Reshaping a minibinder against Psychromonas acylphosphatase

A lysine on a helix of Psychromonas acylphosphatase marked this site, placing a positive charge beside a patch of leucine and aromatic side chains. The structures and outcomes described here were computed, so they are plausible predictions that no measurement has checked.

The target sequence: MEEQDIQYVYKAIVKGKVQGVGFRYFTSKQAKRFNVLGHAKNLQDGSVEVLMLAKKASLLSLIQWLENGPETAIVESFEGEFIDVTEIGDEKPSGFSCL

The starting minibinder, of 94 residues: QPPRYPLRFDKKKPKAAAQLKRYAKGAENSEYAVLQAARLGILYAGQQDSGELKRLVAEFVPLAGIEEPSKKQKARRLELLRQIADLAEKLDAQ

In silico complex, binder last:
Amino acid sequence: MEEQDIQYVYKAIVKGKVQGVGFRYFTSKQAKRFNVLGHAKNLQDGSVEVLMLAKKASLLSLIQWLENGPETAIVESFEGEFIDVTEIGDEKPSGFSCL
Amino acid sequence: QPPRYPLRFDKKKPKAAAQLKRYAKGAENSEYAVLQAARLGILYAGQQDSGELKRLVAEFVPLAGIEEPSKKQKARRLELLRQIADLAEKLDAQ
Repeated sequence: MEEQDIQYVYKAIVKGKVQGVGFRYFTSKQAKRFNVLGHAKNLQDGSVEVLMLAKKASLLSLIQWLENGPETAIVESFEGEFIDVTEIGDEKPSGFSCL
Repeated sequence: QPPRYPLRFDKKKPKAAAQLKRYAKGAENSEYAVLQAARLGILYAGQQDSGELKRLVAEFVPLAGIEEPSKKQKARRLELLRQIADLAEKLDAQ
């Protein structure tokens, strides 16, 4: 049986002590382990934007890991939403980037 | 120490129980509602000192992640989500 490659996009803003503490690096390692495409991007207000594109189980695994994040970070808030894959347009990620 | 999630629920948005009940109503016909419920369940269970909530969420999340769930799996995850929403209502009222 050919399983349909239905993928979901989750876009979140992570706030706390999350820049300069390895957060993007460790998130990218977990994302690659779980087969999640996207990015972790430092924002000017000190938060990190995390974009995730993957199958449901992969997304939920990374979301569950992000609840605590790496030991070097303090995640104070994690707010995001699932969006339609068509909303990311022509810039569909080919890997998981630290930006 | 579990992380704090003060901004996950915008103060202008409904409390966790109300959001979970809305997702439960939508979950029969929408995988996005199921995924939203799973995300909220993960985060809310991390904030609560409730073993029952954590247990319900731990069973629900794997079912929410099944790409092509059977009718029986869909029924079980919907029942769990309703129980999670009911428990959340009791916890939010404390």

That lysine, target Lys56, formed a salt bridge with binder Glu31 and hydrogen bonds with the binder loop holding Ile66 and Glu67. The binder's second helix lay across target Tyr8, Leu60 and Phe82. Each mutant was made from the best design so far, called the parent, and all swaps were in the binder.

The first mutant combined L7F, at a strand residue grazing target Glu79, with E67K, whose glutamate lay against target Lys55 and Lys56 and hydrogen-bonded to the Lys56 backbone. The pair left the predicted hold looser than the parent's. Phe7 only brushed target Ser77, and Lys67 only brushed target Glu2, Asp5 and Lys56. The lost hydrogen bond may have contributed.

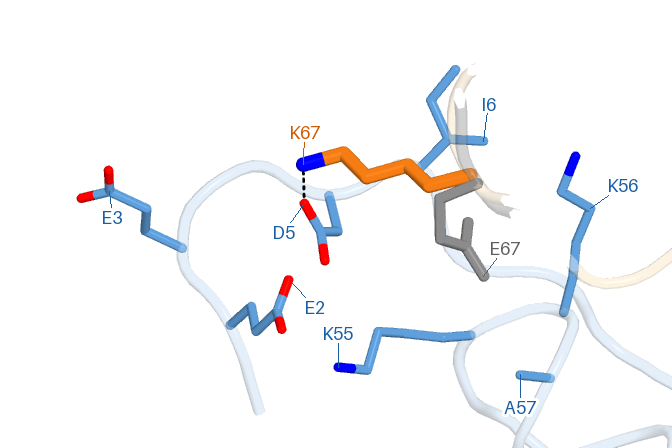
E67K, with the old side chain gray, the new one orange, and target residues including Asp5, Lys55 and Lys56 blue. Throughout, dashed lines are the polar contacts of just the one model drawn; the text goes by what most predictions agree on, which may be fewer bonds.

R8F changed a strand residue at the fringe of target Glu79, while L35E changed a second-helix leucine nestled among target Tyr8, Lys56, Leu60 and Phe82. In the model, they rendered the binder far less sticky. No reliable pose emerged. Burying a charge in that oily patch was a plausible cause, though neither swap was tested alone.

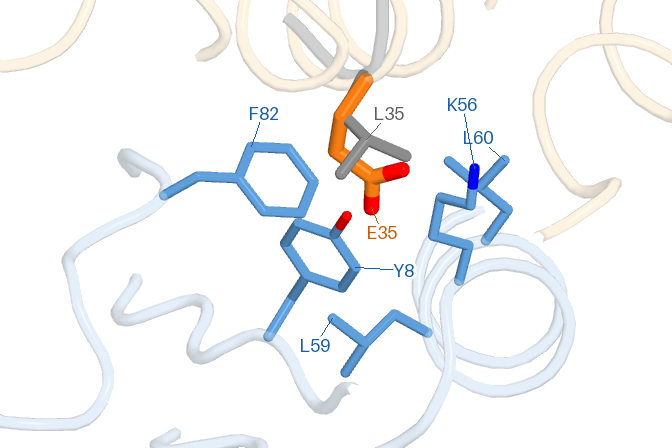
L35E, overlaid on the parent's pose, with target Tyr8, Lys56, Leu60 and Phe82.

P3M altered a loop proline with no lasting target contact, and E31R reversed the charge paired with target Lys56. My read was a probable large loss in affinity. The binder could not be placed with confidence, perhaps because an attraction to the lysine had become a repulsion.

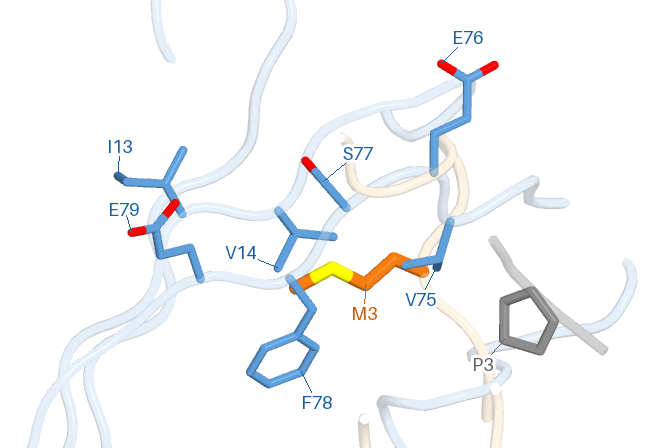
P3M, overlaid on the parent's pose, with target Glu76, Ser77, Phe78 and Glu79.

E31N and L35F changed both the partner of target Lys56 and the leucine lying on target Leu60 and Phe82. Against the parent, they likely lost heavily on binding. The docking became uncertain. Asparagine cannot form a salt bridge and phenylalanine may have been too bulky, but their effects could not be separated.

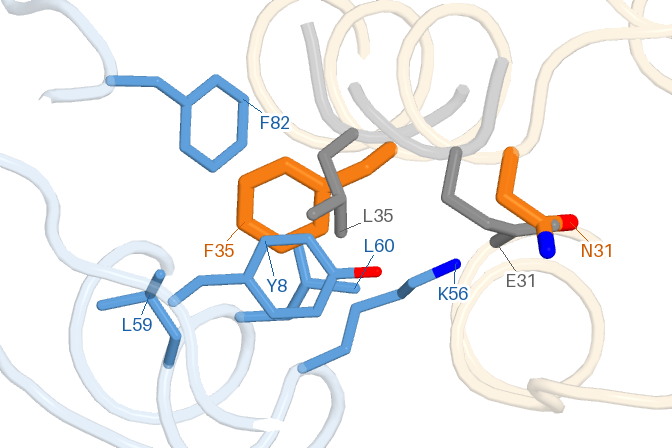
L35F and E31N beside target Tyr8, Lys56, Leu60 and Phe82.

R4N, at a loop position without a steady partner, came with A64W, at a third-helix alanine skimming target Lys56 and Leu60. The expected effect on affinity was strongly detrimental. No dependable complex was found; tryptophan may not have fitted where even alanine reached the target.

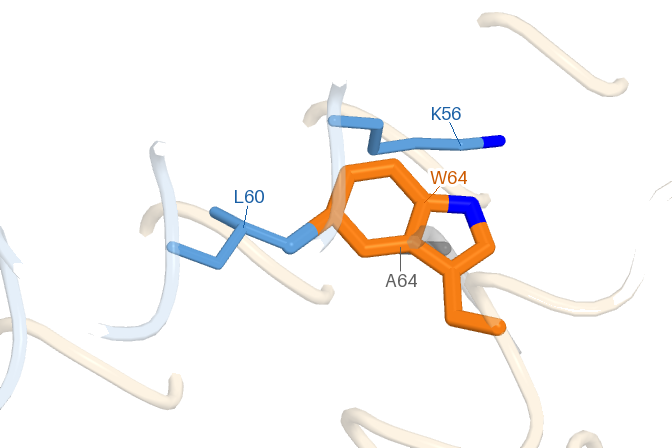
A64W beside target Lys56 and Leu60.

V61A trimmed a third-helix valine resting on target Leu60, and E67H replaced the glutamate bonded to the backbone of target Lys56. The complex was likely much looser than the parent's. Its arrangement was unresolved, so weaker packing and a lost loop anchor remained only possible explanations.

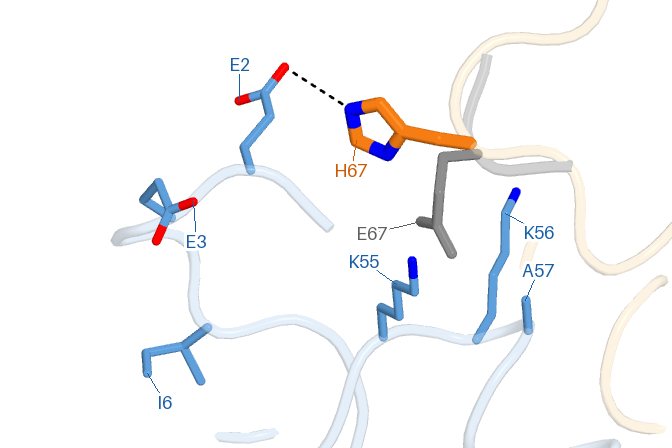
E67H near target Lys55, Lys56 and Ala57.

E67Y alone replaced that same glutamate beside target Lys55 and Lys56. It left the modelled grip much looser. The tyrosine lay instead against target Glu3, Gln4 and Ile6, hydrogen-bonding to the Glu3 backbone. These contacts apparently could not replace a carboxylate, which suits a backbone amide amid positive charges.

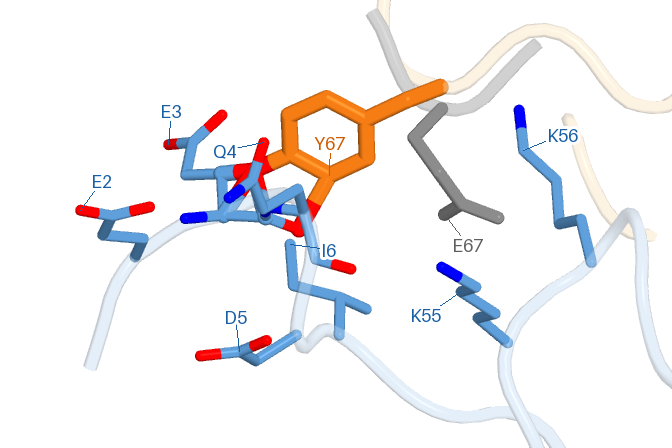
E67Y with target Glu3, Gln4, Ile6, Lys55 and Lys56.

P62G removed a third-helix proline that had no regular contact with the target. It made the binder stickier in the prediction and was carried forward. Gly62 also stayed off the interface, but binder Lys11 gained a hydrogen bond to the backbone of the target's own Glu67. Removing a rigid proline may have let the fold settle differently, though no local contact explained the gain.

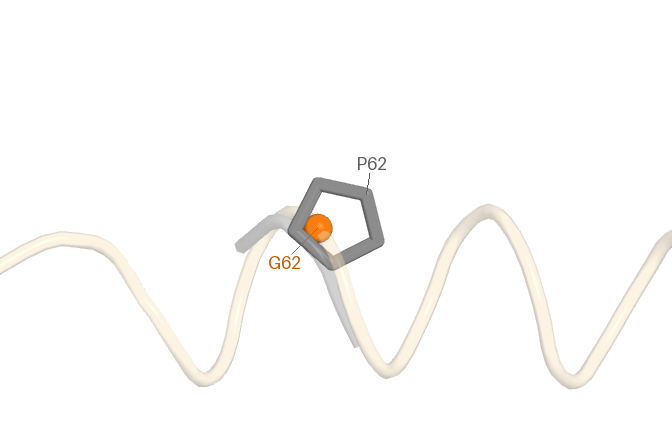
P62G, with no target residue near enough to draw.

R4K changed a loop arginine now grazing target Glu87, and I42K changed a second-helix isoleucine set against target Gln64. I read this as probably a large drop in affinity. Lys42 still met Gln64 and Lys4 had no steady partner. The pose shifted, bringing binder Tyr32 onto target Ile83 and Asp84 while binder Lys11 lost its new bond. A long, charged side chain may have seated the helix less well.

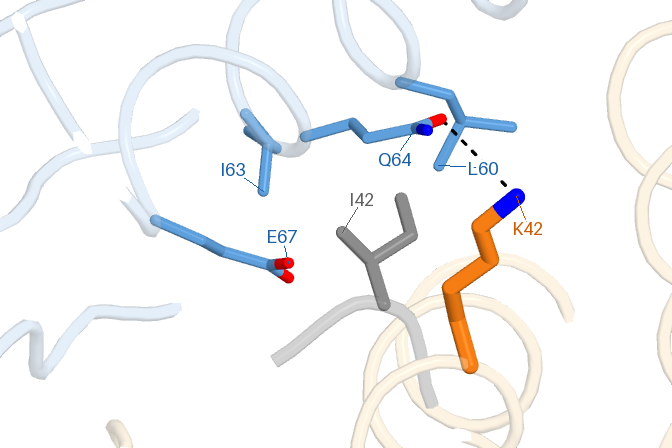
I42K among target Leu60, Ile63, Gln64 and Glu67.

A38S added a hydroxyl to a second-helix alanine touching target Leu60. It likely lost to the parent on binding. Ser38 kept the contact, and binder Tyr32 picked up target Ile83. The probable cost was pressing a polar group against a leucine side chain, which offers no hydrogen bond.

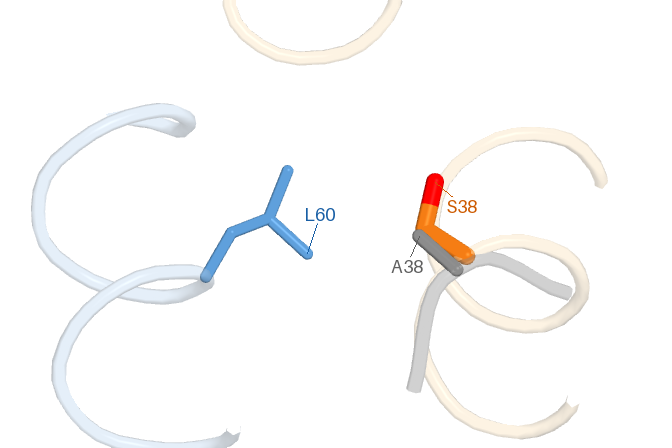
A38S beside target Leu60.

L43I altered a second-helix leucine lying on target Glu67 and Phe78. It came with E67K, at the binder glutamate now bonded to the backbones of target Lys56 and Ala57. The predicted effect on affinity was severely detrimental. Ile43 retained only Phe78, and Lys67 turned to a salt bridge with target Asp5. As with tyrosine, a new partner seemed a poor trade for the backbone bonds, although L43I may have shared the blame.

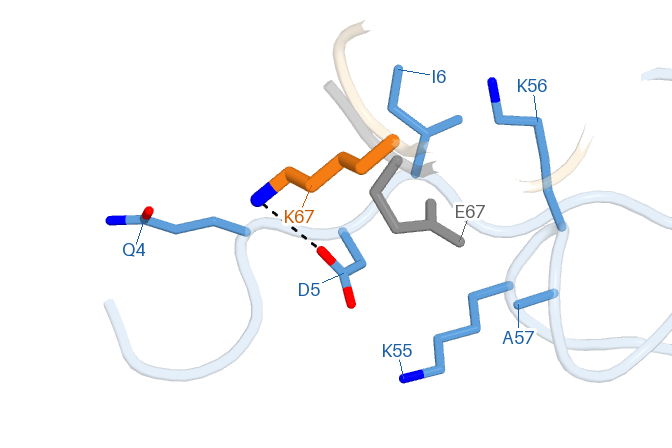
E67K with target Asp5, Lys55, Lys56 and Ala57.

E31L, by itself, replaced the glutamate that leaned on target Tyr8 and paired with target Lys56. The resulting complex was likely far looser than the parent's, and it had no trustworthy pose. Leucine is similar in size but uncharged, which pointed to the salt bridge and agreed with the arginine and asparagine mutants.

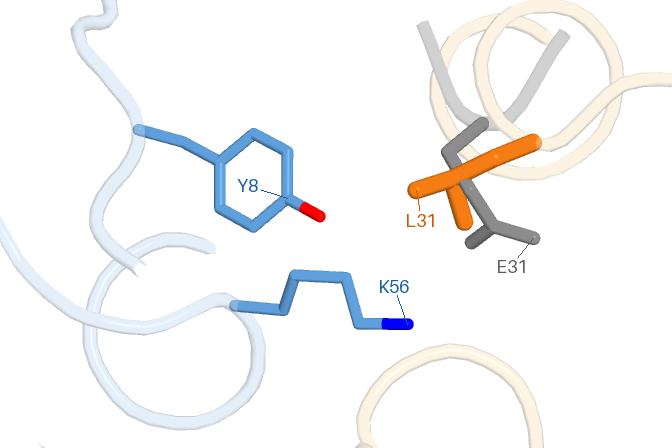
E31L beside target Tyr8 and Lys56.

Q36L changed a second-helix glutamine that touched target Phe82 and hydrogen-bonded to the backbone of target Gly80, while E67L changed the glutamate bonded to target Lys56 and Ala57. Together they left the computed hold much weaker. Leu36 kept only Phe82, Leu67 scarcely reached Lys56, and binder Glu31 came off target Tyr8. Leucine side chains cannot hydrogen-bond, a likely cost at either position.

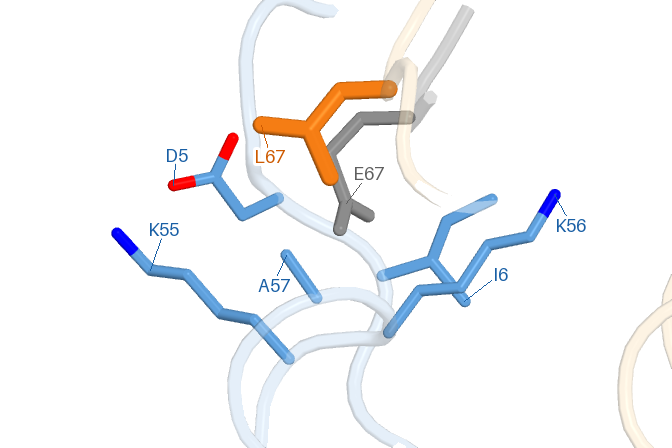
E67L near target Lys55, Lys56 and Ala57.

K11F replaced a loop lysine hydrogen-bonded to target Glu67, Asn68 and Glu76, and L35I reshaped the leucine among target Tyr8, Lys56, Leu60 and Phe82. The binder was predicted to be far less sticky. Phe11 lay along target Val75, Glu76 and Ser77, keeping only the backbone bond to Glu76, and Ile35 no longer reached Leu60. Either loss may have outweighed a new bond from the backbone of binder Ala64 to target Lys56.

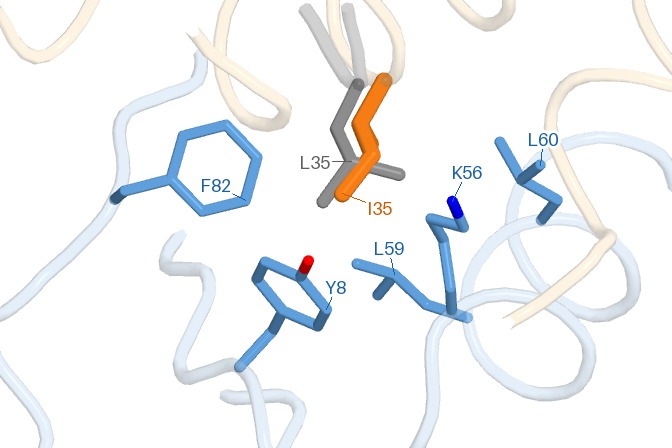
L35I among target Tyr8, Lys56, Leu60 and Phe82.

K12D reversed a loop charge just within reach of target Glu76, and I42V shortened the isoleucine on target Gln64. My reading was a probable loss in affinity. Asp12 had no steady partner, and Val42 merely grazed target Glu67. The binder shifted, its Arg4 reaching target Asn68 and its Tyr32 target Ile83, while its Lys11 lost the bond to target Glu67. Reduced packing or repulsion from Glu76 could have been responsible.

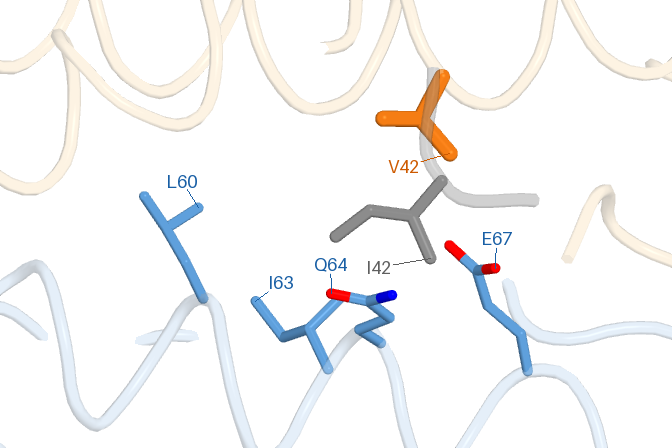
I42V with target Leu60, Ile63, Gln64 and Glu67.

A18K and Y23F changed first-helix residues that made no consistent target contact. The pair likely beat the parent on binding, and both were kept. Neither new residue engaged the target, but binder Asp10 settled against target Ser77, and binder Lys11 bonded to the backbone of target Val75. The effect was presumably indirect and could not be assigned to either swap.

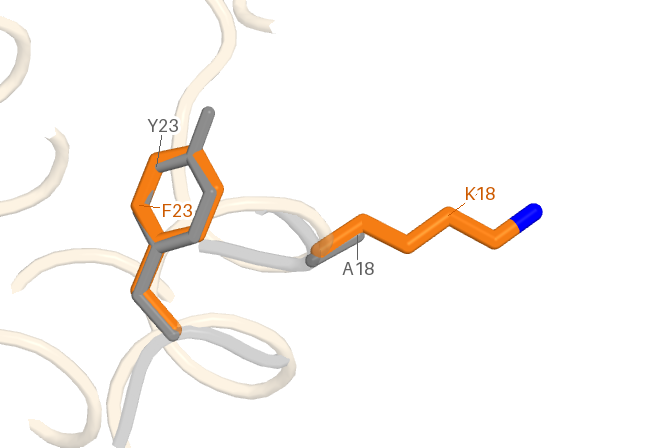
A18K and Y23F, with no target residue close enough to show.

P2I replaced a loop proline near the binder's amino terminus that lacked a stable partner. No real effect on affinity was expected, and the parent stayed. Ile2 rested on target Phe82 and Ile83, while binder Glu67 lost its bond to the backbone of target Ala57. The changes may have cancelled out.

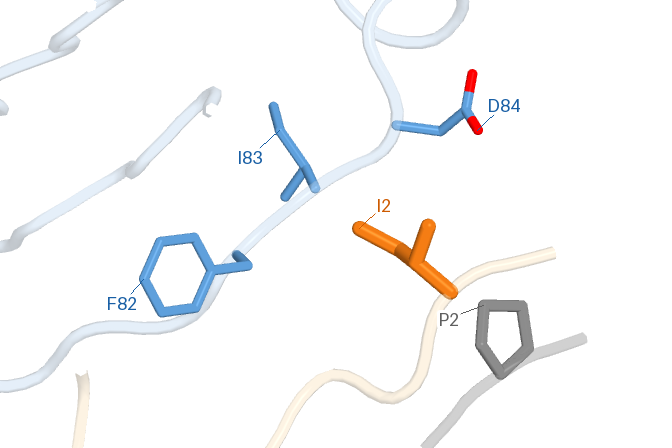
P2I beside target Phe82, Ile83 and Asp84.

R39I replaced a second-helix arginine lying on target Ile63 and Phe78, and S50N changed a loop serine off the interface. The complex was likely tighter than the parent's, and both swaps were kept. Ile39 met target Tyr10 and Leu60 as well as Ile63 and Phe78, while Asn50 found no partner. Binder Leu7 gained contact with target Phe78, and binder Val61 with target Leu60; binder Asp10, Glu31 and Ile42 came off target Ser77, Tyr8 and Glu67, respectively. Isoleucine plausibly suited this oily patch better than arginine, although it was not tested alone.

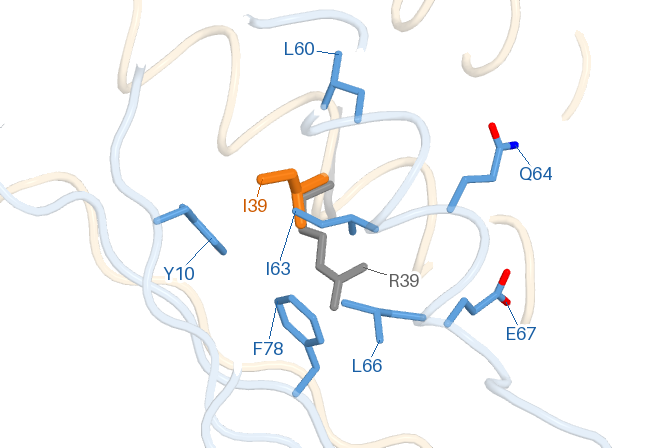
R39I among target Tyr10, Leu60, Ile63 and Phe78.

That mutant was the best design overall. It carried A18K, Y23F, R39I, S50N and P62G, had a confidently modelled interface, and was predicted to bind far better than the start.

The final sequence: QPPRYPLRFDKKKPKAAKQLKRFAKGAENSEYAVLQAAILGILYAGQQDNGELKRLVAEFVGLAGIEEPSKKQKARRLELLRQIADLAEKLDAQ

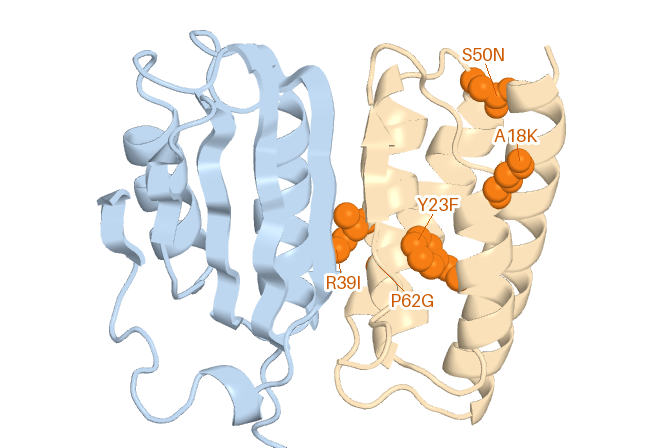
The whole final complex, with the target pale blue, the binder pale orange, and side chains that differ from the start as orange spheres.

The predictions favored acidic residues around target Lys56: binder Glu31 for its charge and binder Glu67 for its backbone. Every mutant that replaced either fared worse, even when it found new contacts. Over target Tyr8, Tyr10, Leu60, Ile63, Phe78 and Phe82, they favored a nonpolar helix face of binder Leu35, Ala38 and Ile39, flanked by Tyr32, Ile42 and Leu43. Within that group, only Ala38 was probed by a lone swap.

The favored design also paired the backbones of binder Leu7, Phe9 and Lys11 with target Gly80, Phe78 and Glu76, while the polar side chains of binder Lys11 and Gln36 added hydrogen bonds. Away from the interface, the model preferred glycine to proline at binder position 62, and preferred Lys18 and Phe23 as a pair. It argued against a hydroxyl at binder position 38 and, less certainly because the swaps came in pairs, against charge or altered shape at 35 and 42 and a bulky ring at 64.